Mutating a nanobody against a bacterial BrnT family toxin

The starting design was a nanobody (VHH) that lay against a BrnT family toxin, using all three CDRs and part of its framework. Structures and binding outcomes alike were computed, and nothing was measured.

Target: MTPLQLRFVDNAFKHGVTEDEIWEVFLNRNLSCVIVLYRKSGAEKIYNALGASEAGRYLVIGFVKETERTYRVIHANDMKDFERKRFKKLRHKK

Starting design: QVQLVESGGGLVQAGGSLRLSCAASGSIAGAVLLGWYRQAPGKQRELVAAIFLGTLTDYADSVKGRFTLSRDNAKNTVYLQMNSLKPEDTAVYYCNVPTRRDYWGQGTQVTVSS

The predicted pose of the binder on its target:
Amino acid sequence: MTPLQLRFVDNAFKHGVTEDEIWEVFLNRNLSCVIVLYRKSGAEKIYNALGASEAGRYLVIGFVKETERTYRVIHANDMKDFERKRFKKLRHKK
Amino acid sequence: QVQLVESGGGLVQAGGSLRLSCAASGSIAGAVLLGWYRQAPGKQRELVAAIFLGTLTDYADSVKGRFTLSRDNAKNTVYLQMNSLKPEDTAVYYCNVPTRRDYWGQGTQVTVSS
């Protein structure tokens, strides 16, 4: 039986974010990660995880549900300035 | 070192309720994604429900409307509230956190009698 999985497409790595850094955001050891609905494309919902790597790199990780057991990571980027400002505000809210 | 601990299982009559807990600790304590699975005797382990930080939940069709996930981030604990239990829900229930190295708990037995 296959456990719950993250699957990474090649495009997810094209902006220099490593698989390790993506896992670090999802491990969320600094407890800063926020999940937002980014876009609806037809029946598919695209979510963004906003968080930081262990080295403090601010990242946006786009993902979708692929199967009952698999989420597909479709992109990973450094946060743009406006995303960092949004992320800091969201982290300070309880 | 055990990083996921399931609890709350037991014997209950059909129509009853149980609340399972999955407490996470160590390197996975804050993990965003957690899934609940169950394995009945002689069957394969199946996904029951999954949660992302309490904002995205997904349920197997067989439990929709009866089971509810919730998360207490302060306690690093995910709860599975199981209502209107049926004998078919009898299984060992496991939680899992996907990482490069998948973390599973030891399981908690749920037995639903007629």

Numbering runs sequentially along each chain, without an antibody scheme. CDR1 made backbone hydrogen bonds around the target's helical F26 and L27, CDR2 covered strand residues including I35, F63 and Y71, and CDR3 and the framework met the target's N-terminal segment. This design was the first parent, meaning the best so far.

Variant 1. The binder was altered by V32->T/R100->E, and its predicted grip was greatly loosened. V32 had packed against target F26, N28, C33 and I35, while R100 had formed salt bridges with target E19 and D20. No reliable pose emerged, and the added hydroxyl could not be judged apart from the charge reversal.

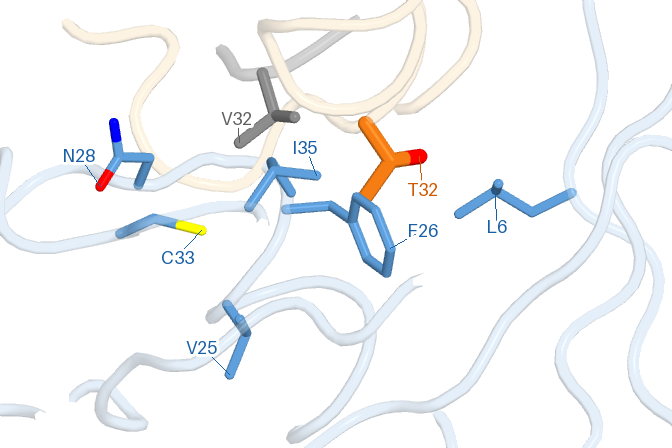
V32->T laid onto the parent's pose near target F26, N28, C33 and I35, with the old side chain gray, the new one orange and target residues blue. Only one of the repeated predictions is pictured each time, with dashes for its possible hydrogen bonds; the text counts only contacts that most of the models share.

Variant 2. The complex bearing I28->L/L33->K was predicted to be far looser than the parent's. In CDR1, I28 had only grazed target L27, whereas L33 had rested on target L4. The placement became uncertain, perhaps because lysine brought a charge to a hydrophobic contact, though neither mutation was tested alone.

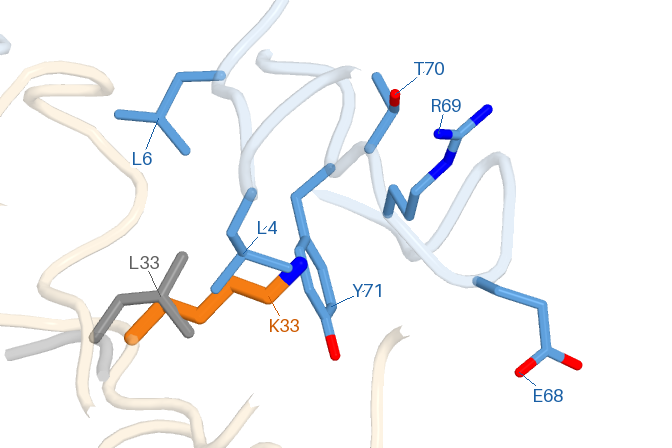
L33->K laid onto the parent's pose near target L4, L6 and R69.

Variant 3. Judged against the parent, R100->E alone conferred much weaker predicted binding. The CDR3 arginine had lain on target W23 and paired with E19 and D20, and no dependable pose remained without it. In the starting arrangement, glutamate would presumably have faced those acids and been repelled.

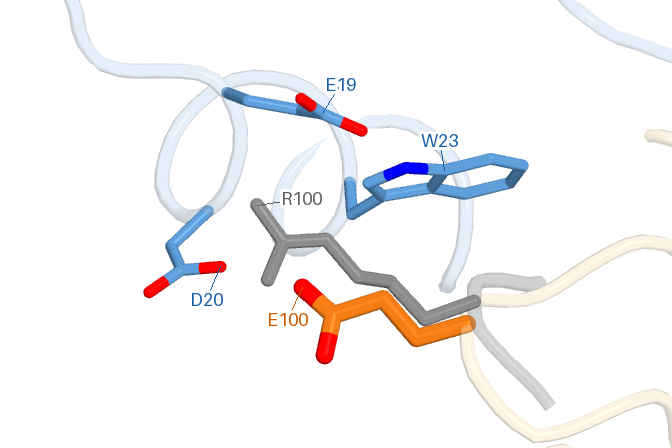
R100->E with target E19, D20 and W23.

Variant 4. When introduced into the binder, F52->L/D58->K severely impaired modelled binding. In CDR2, F52 had packed against target F63 and Y71, and D58 had paired with target K65 while sitting near E68. Losing the aromatic ring or setting lysine against lysine could each explain why no clear pose was found.

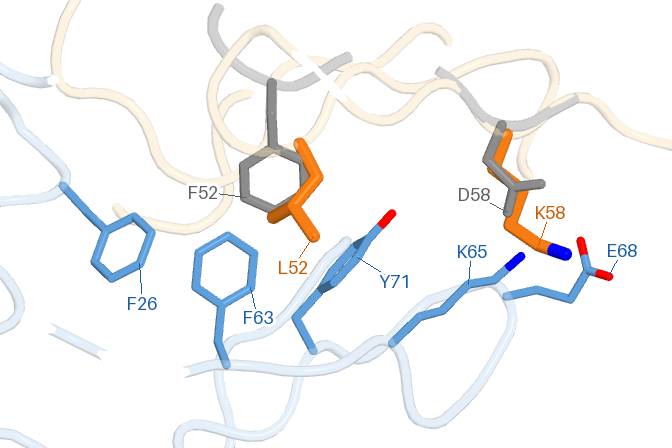
F52->L/D58->K laid onto the parent's pose near target F63, K65, E68 and Y71.

Variant 5. The G30->S/L34->G variant was expected to bind far more weakly than the parent. The backbone of G30 had hydrogen-bonded to target N28, and L34 had scarcely reached target L4. The binder had no settled position. Exchanging glycines changes backbone freedom, so CDR1 may have lost its shape.

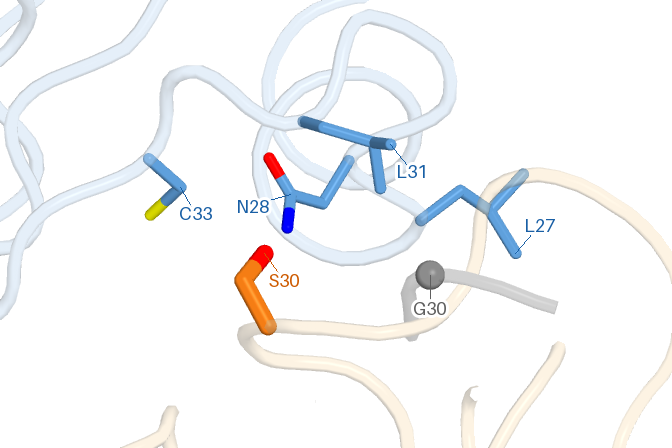
G30->S laid onto the parent's pose near target L27, N28 and L31.

Variant 6. Judged against the parent, the V32->L/P98->N variant's predicted hold was much firmer. The pose shifted, and L32 lay among target L4, L6, W23, F26 and L27, a hydrophobic patch that plausibly suited its longer side chain. N98 packed on target L4 as proline had. Binder Y37 gained a hydrogen bond to target R69, although CDR1 lost backbone bonds to F26, L27 and N28. The pair was carried forward as the new parent.

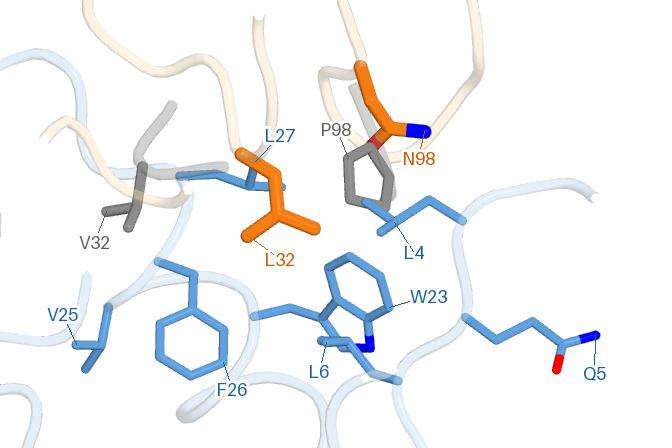
V32->L/P98->N with target L4, L6, W23, F26 and L27.

Variant 7. The binder was altered by S27->V/L56->A, which loosened its modelled grip. Position 27 went from brushing target R29 to having no steady contact. L56 had covered target I35, Y47 and F63, but alanine only grazed K45 and Y47. Lost hydrophobic packing on the strands seemed the likelier cause.

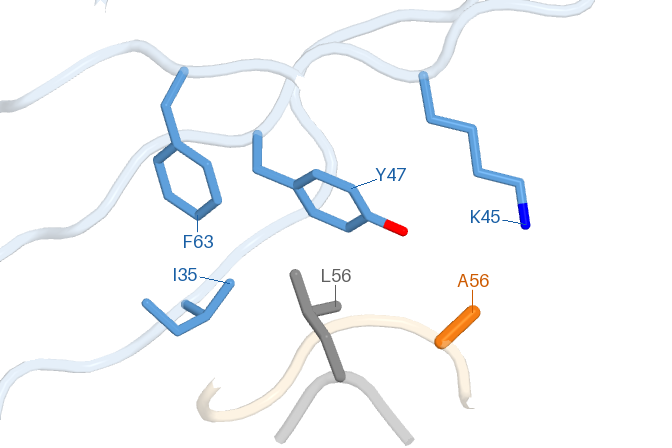
L56->A with target I35, K45, Y47 and F63.

Variant 8. With L53->M/R100->K, the complex was predicted to be looser than the parent's. M53 kept leucine's contacts with target F26, C33 and I35 but lost F63. K100 still lay on target W23 and L27 but lacked arginine's salt bridge to D20. Both mutations were conservative, yet each gave up a contact that may have mattered.

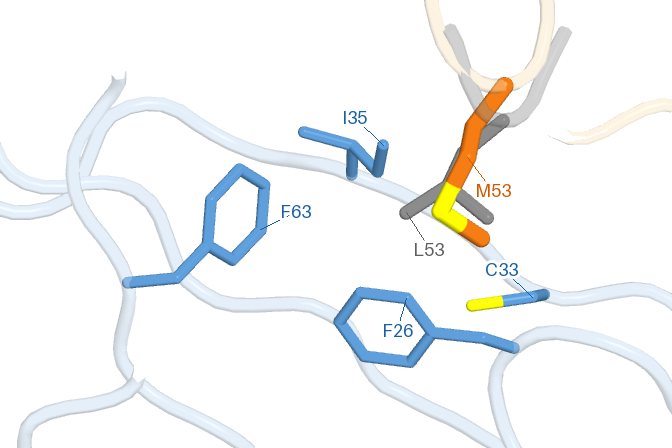
L53->M with target F26, C33, I35 and F63.

Variant 9. Relative to the parent, L32->T conferred improved predicted binding. Threonine gave up target L6 and L27, kept L4, W23 and F26, and added a hydrogen bond to the backbone of F26. A small side chain able both to pack and to bond apparently suited this spot better than bulk alone. This variant became the parent.

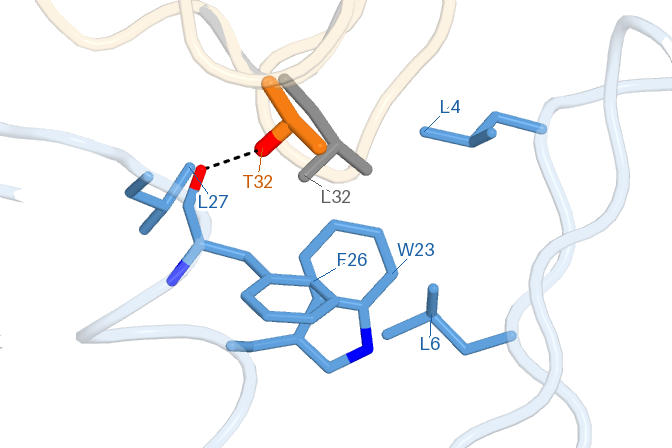
L32->T with target L4, L6, W23, F26 and L27.

Variant 10. Introducing T32->L/L53->P sharply impaired predicted binding, leaving no trustworthy pose. The first mutation undid the previous gain. L53 had packed on target F26, I35 and F63 and made a backbone hydrogen bond to N28. Leucine had been workable at 32, so suspicion fell on proline, which constrains the backbone and lacks an amide hydrogen.

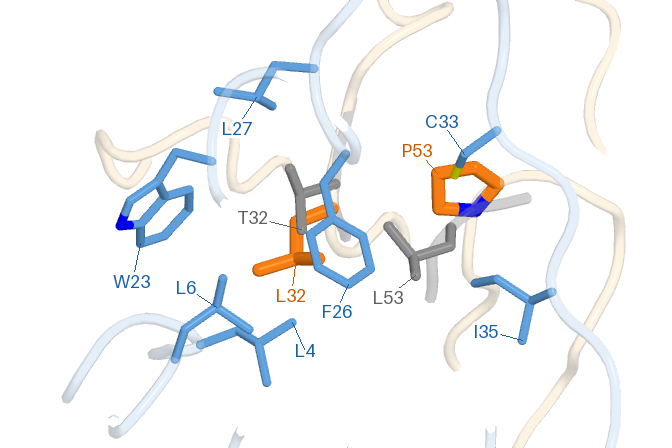
T32->L/L53->P with target L4, W23, F26 and I35.

Variant 11. The G30->Q/L33->V variant was expected to show much weaker binding than the parent. G30 had lightly touched the target from F26 to R29, and L33 had packed on target L4. The binder could not be placed with confidence. Glutamine may have crowded the loop, or valine may have been too short.

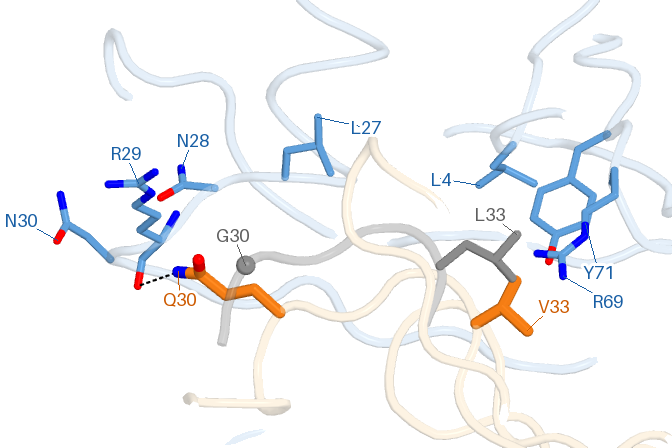
G30->Q/L33->V with target L4, L27, N28 and R29.

Variant 12. Against the parent, the F52->L/L56->F variant's computed hold was far looser, with no clear pose. F52 had contacted target F26, F63 and Y71, and L56 had contacted I35, Y47 and F63. The exchange kept both positions hydrophobic, suggesting that side-chain shape mattered on these strands.

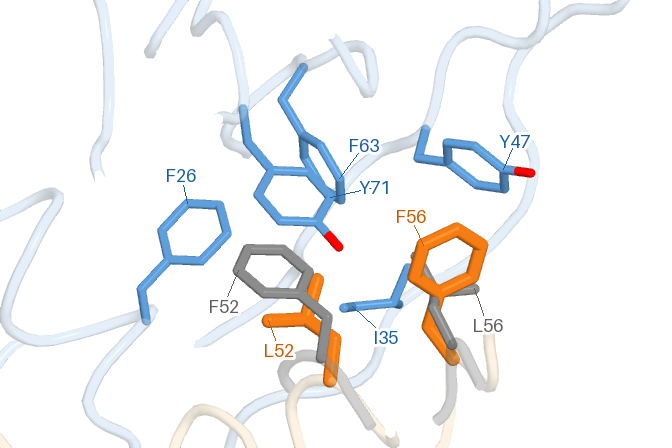
F52->L/L56->F with target F26, I35, Y47, F63 and Y71.

Variant 13. The binder was altered by R100->S/D102->E, and its predicted grip was thereby much weakened. R100 had paired with target D20 and lain on W23, while D102 had packed on target P3 and paired with R69. No reliable pose remained. Serine could not form the first salt bridge, and the longer glutamate may have disturbed the second.

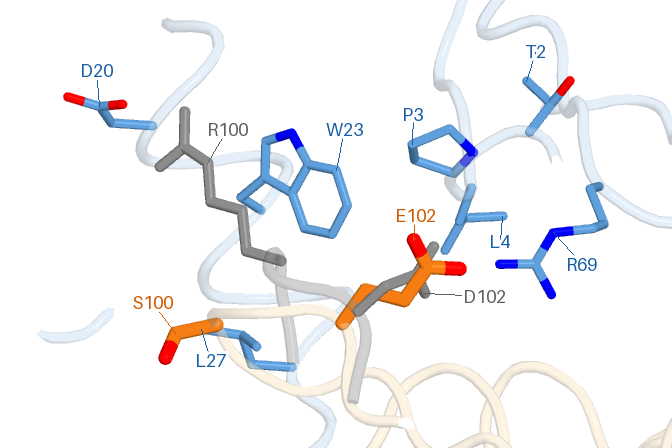
R100->S/D102->E laid onto the parent's pose near target P3, D20, W23 and R69.

Variant 14. The complex bearing N98->Y/R100->E was predicted to be tighter than the parent's. Y98 packed on target L4, as asparagine had, while E100 lost the contacts with D20 and W23 and made no steady replacement. Binder G30 regained its bond to target N28, and binder Y37 and A50 engaged target E68. Glutamate was probably tolerated here, unlike in variant 3, because it no longer sat against the acidic residues. Both mutations passed into the new parent.

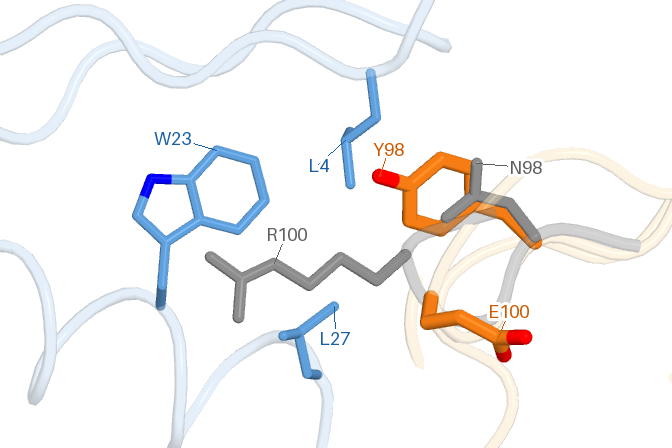
N98->Y/R100->E near target L4, W23 and L27, with the parent laid onto the new pose.

Variant 15. Judged against the parent, G30->Y/F52->M conferred greatly diminished modelled binding. Y30 packed on target R29 and L31 but lost glycine's backbone bond to N28. M52 kept target Y71 and reached F26, but let go of I35 and F63. The new contacts apparently did not make up for those lost.

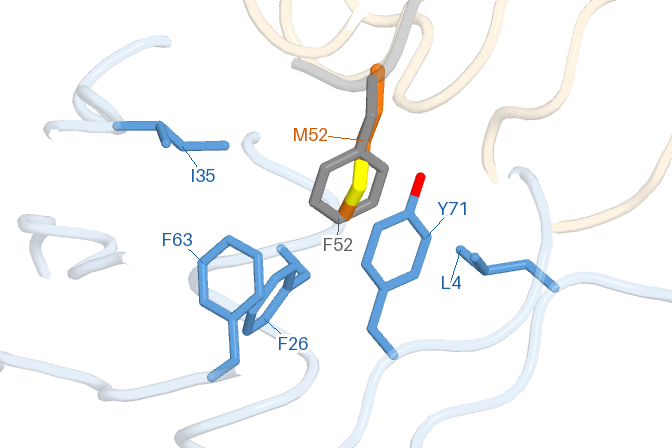
F52->M with target F26, I35, F63 and Y71.

Variant 16. When introduced alone, N96->F impaired predicted binding. The CDR3 asparagine had hydrogen-bonded to target R69, which phenylalanine only brushed, and binder L33 lost its packing on target L4. The arginine seemed to need a polar partner that the ring could not supply.

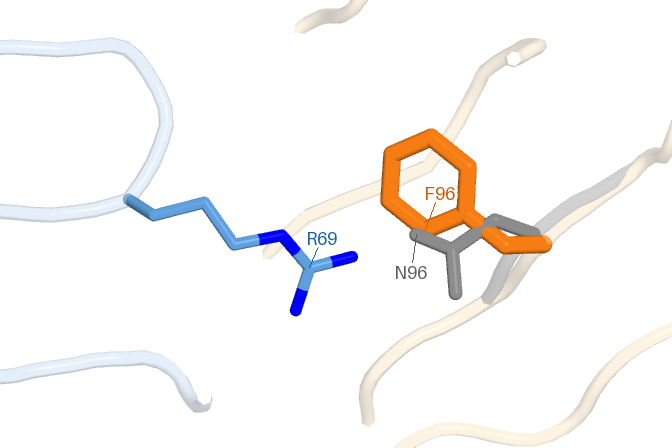
N96->F with target R69.

Variant 17. The T32->I/Y98->N variant was expected to bind much more weakly than the parent. I32 touched target W23, F26 and L27 as well as L4, but lacked threonine's hydrogen bond to the F26 backbone. N98 still packed on target L4. The binder also lost the bond from G30 to target N28 and the contacts of Y37 and A50 with target E68. Wider packing evidently did not compensate, though the two mutations' shares were unresolved.

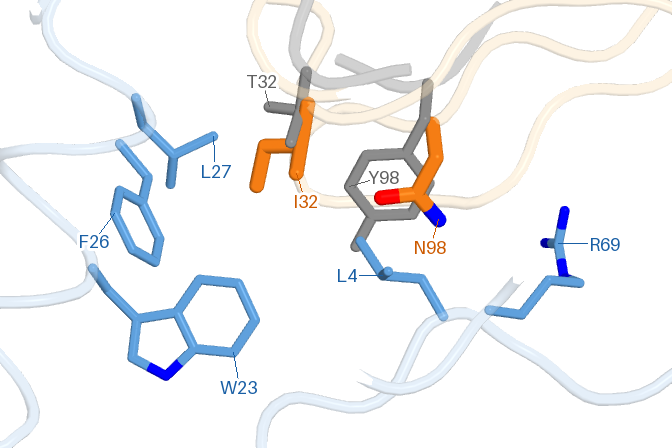
T32->I/Y98->N with target L4, W23, F26 and L27.

Variant 18. Compared with the parent, the L33->A variant's predicted hold was far looser. Leucine had packed against both target L4 and R69, and alanine left no dependable pose. A methyl group was probably too small to span them.

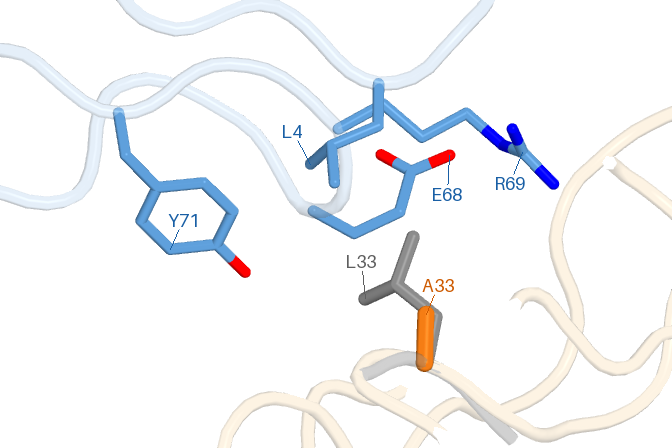
L33->A laid onto the parent's pose near target L4 and R69.

The best design overall was variant 14, which carried V32->T/P98->Y/R100->E relative to the start. It had a confidently modelled interface and far better predicted binding than the starting design.

Final design: QVQLVESGGGLVQAGGSLRLSCAASGSIAGATLLGWYRQAPGKQRELVAAIFLGTLTDYADSVKGRFTLSRDNAKNTVYLQMNSLKPEDTAVYYCNVYTERDYWGQGTQVTVSS

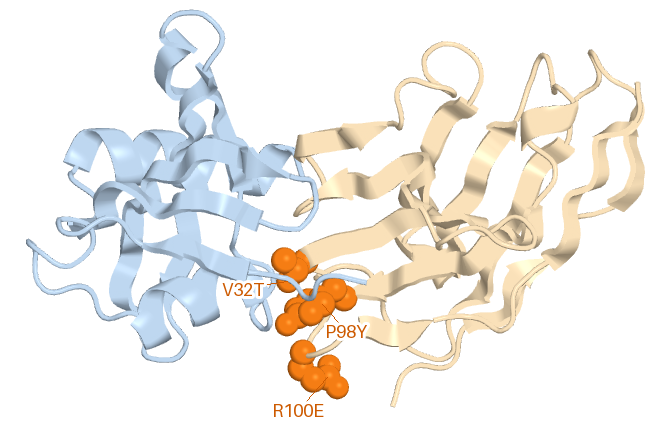
The whole final complex, with the target pale blue, the binder pale orange and side chains that differ from the start as orange spheres.

The final design differed from variant 1 only in having tyrosine for proline at 98. That position therefore mattered greatly to the prediction in this background, although both residues' packing on target L4 did not explain why.

For this target, the predictions favored hydrophobic CDR2 side chains, F52, L53 and L56, over the patch formed by target F26, I35, Y47, F63 and Y71. They favored leucine at 33 and tyrosine at 98 against target L4, threonine at 32 to bond with the target's F26 backbone, and glycine at 30 beside target N28. The target's charged residues were met by polar partners: binder Y37, N96 and D102 at R69, Y37 also at E68, and D58 at K65.

The predictions disfavored shrinking L33, putting phenylalanine at 96, and an acid at 100 while it faced target E19 and D20. Every variant that replaced G30, F52, L53 or L56 also fared worse, but always with a second mutation present, so the case for each of those residues was less certain.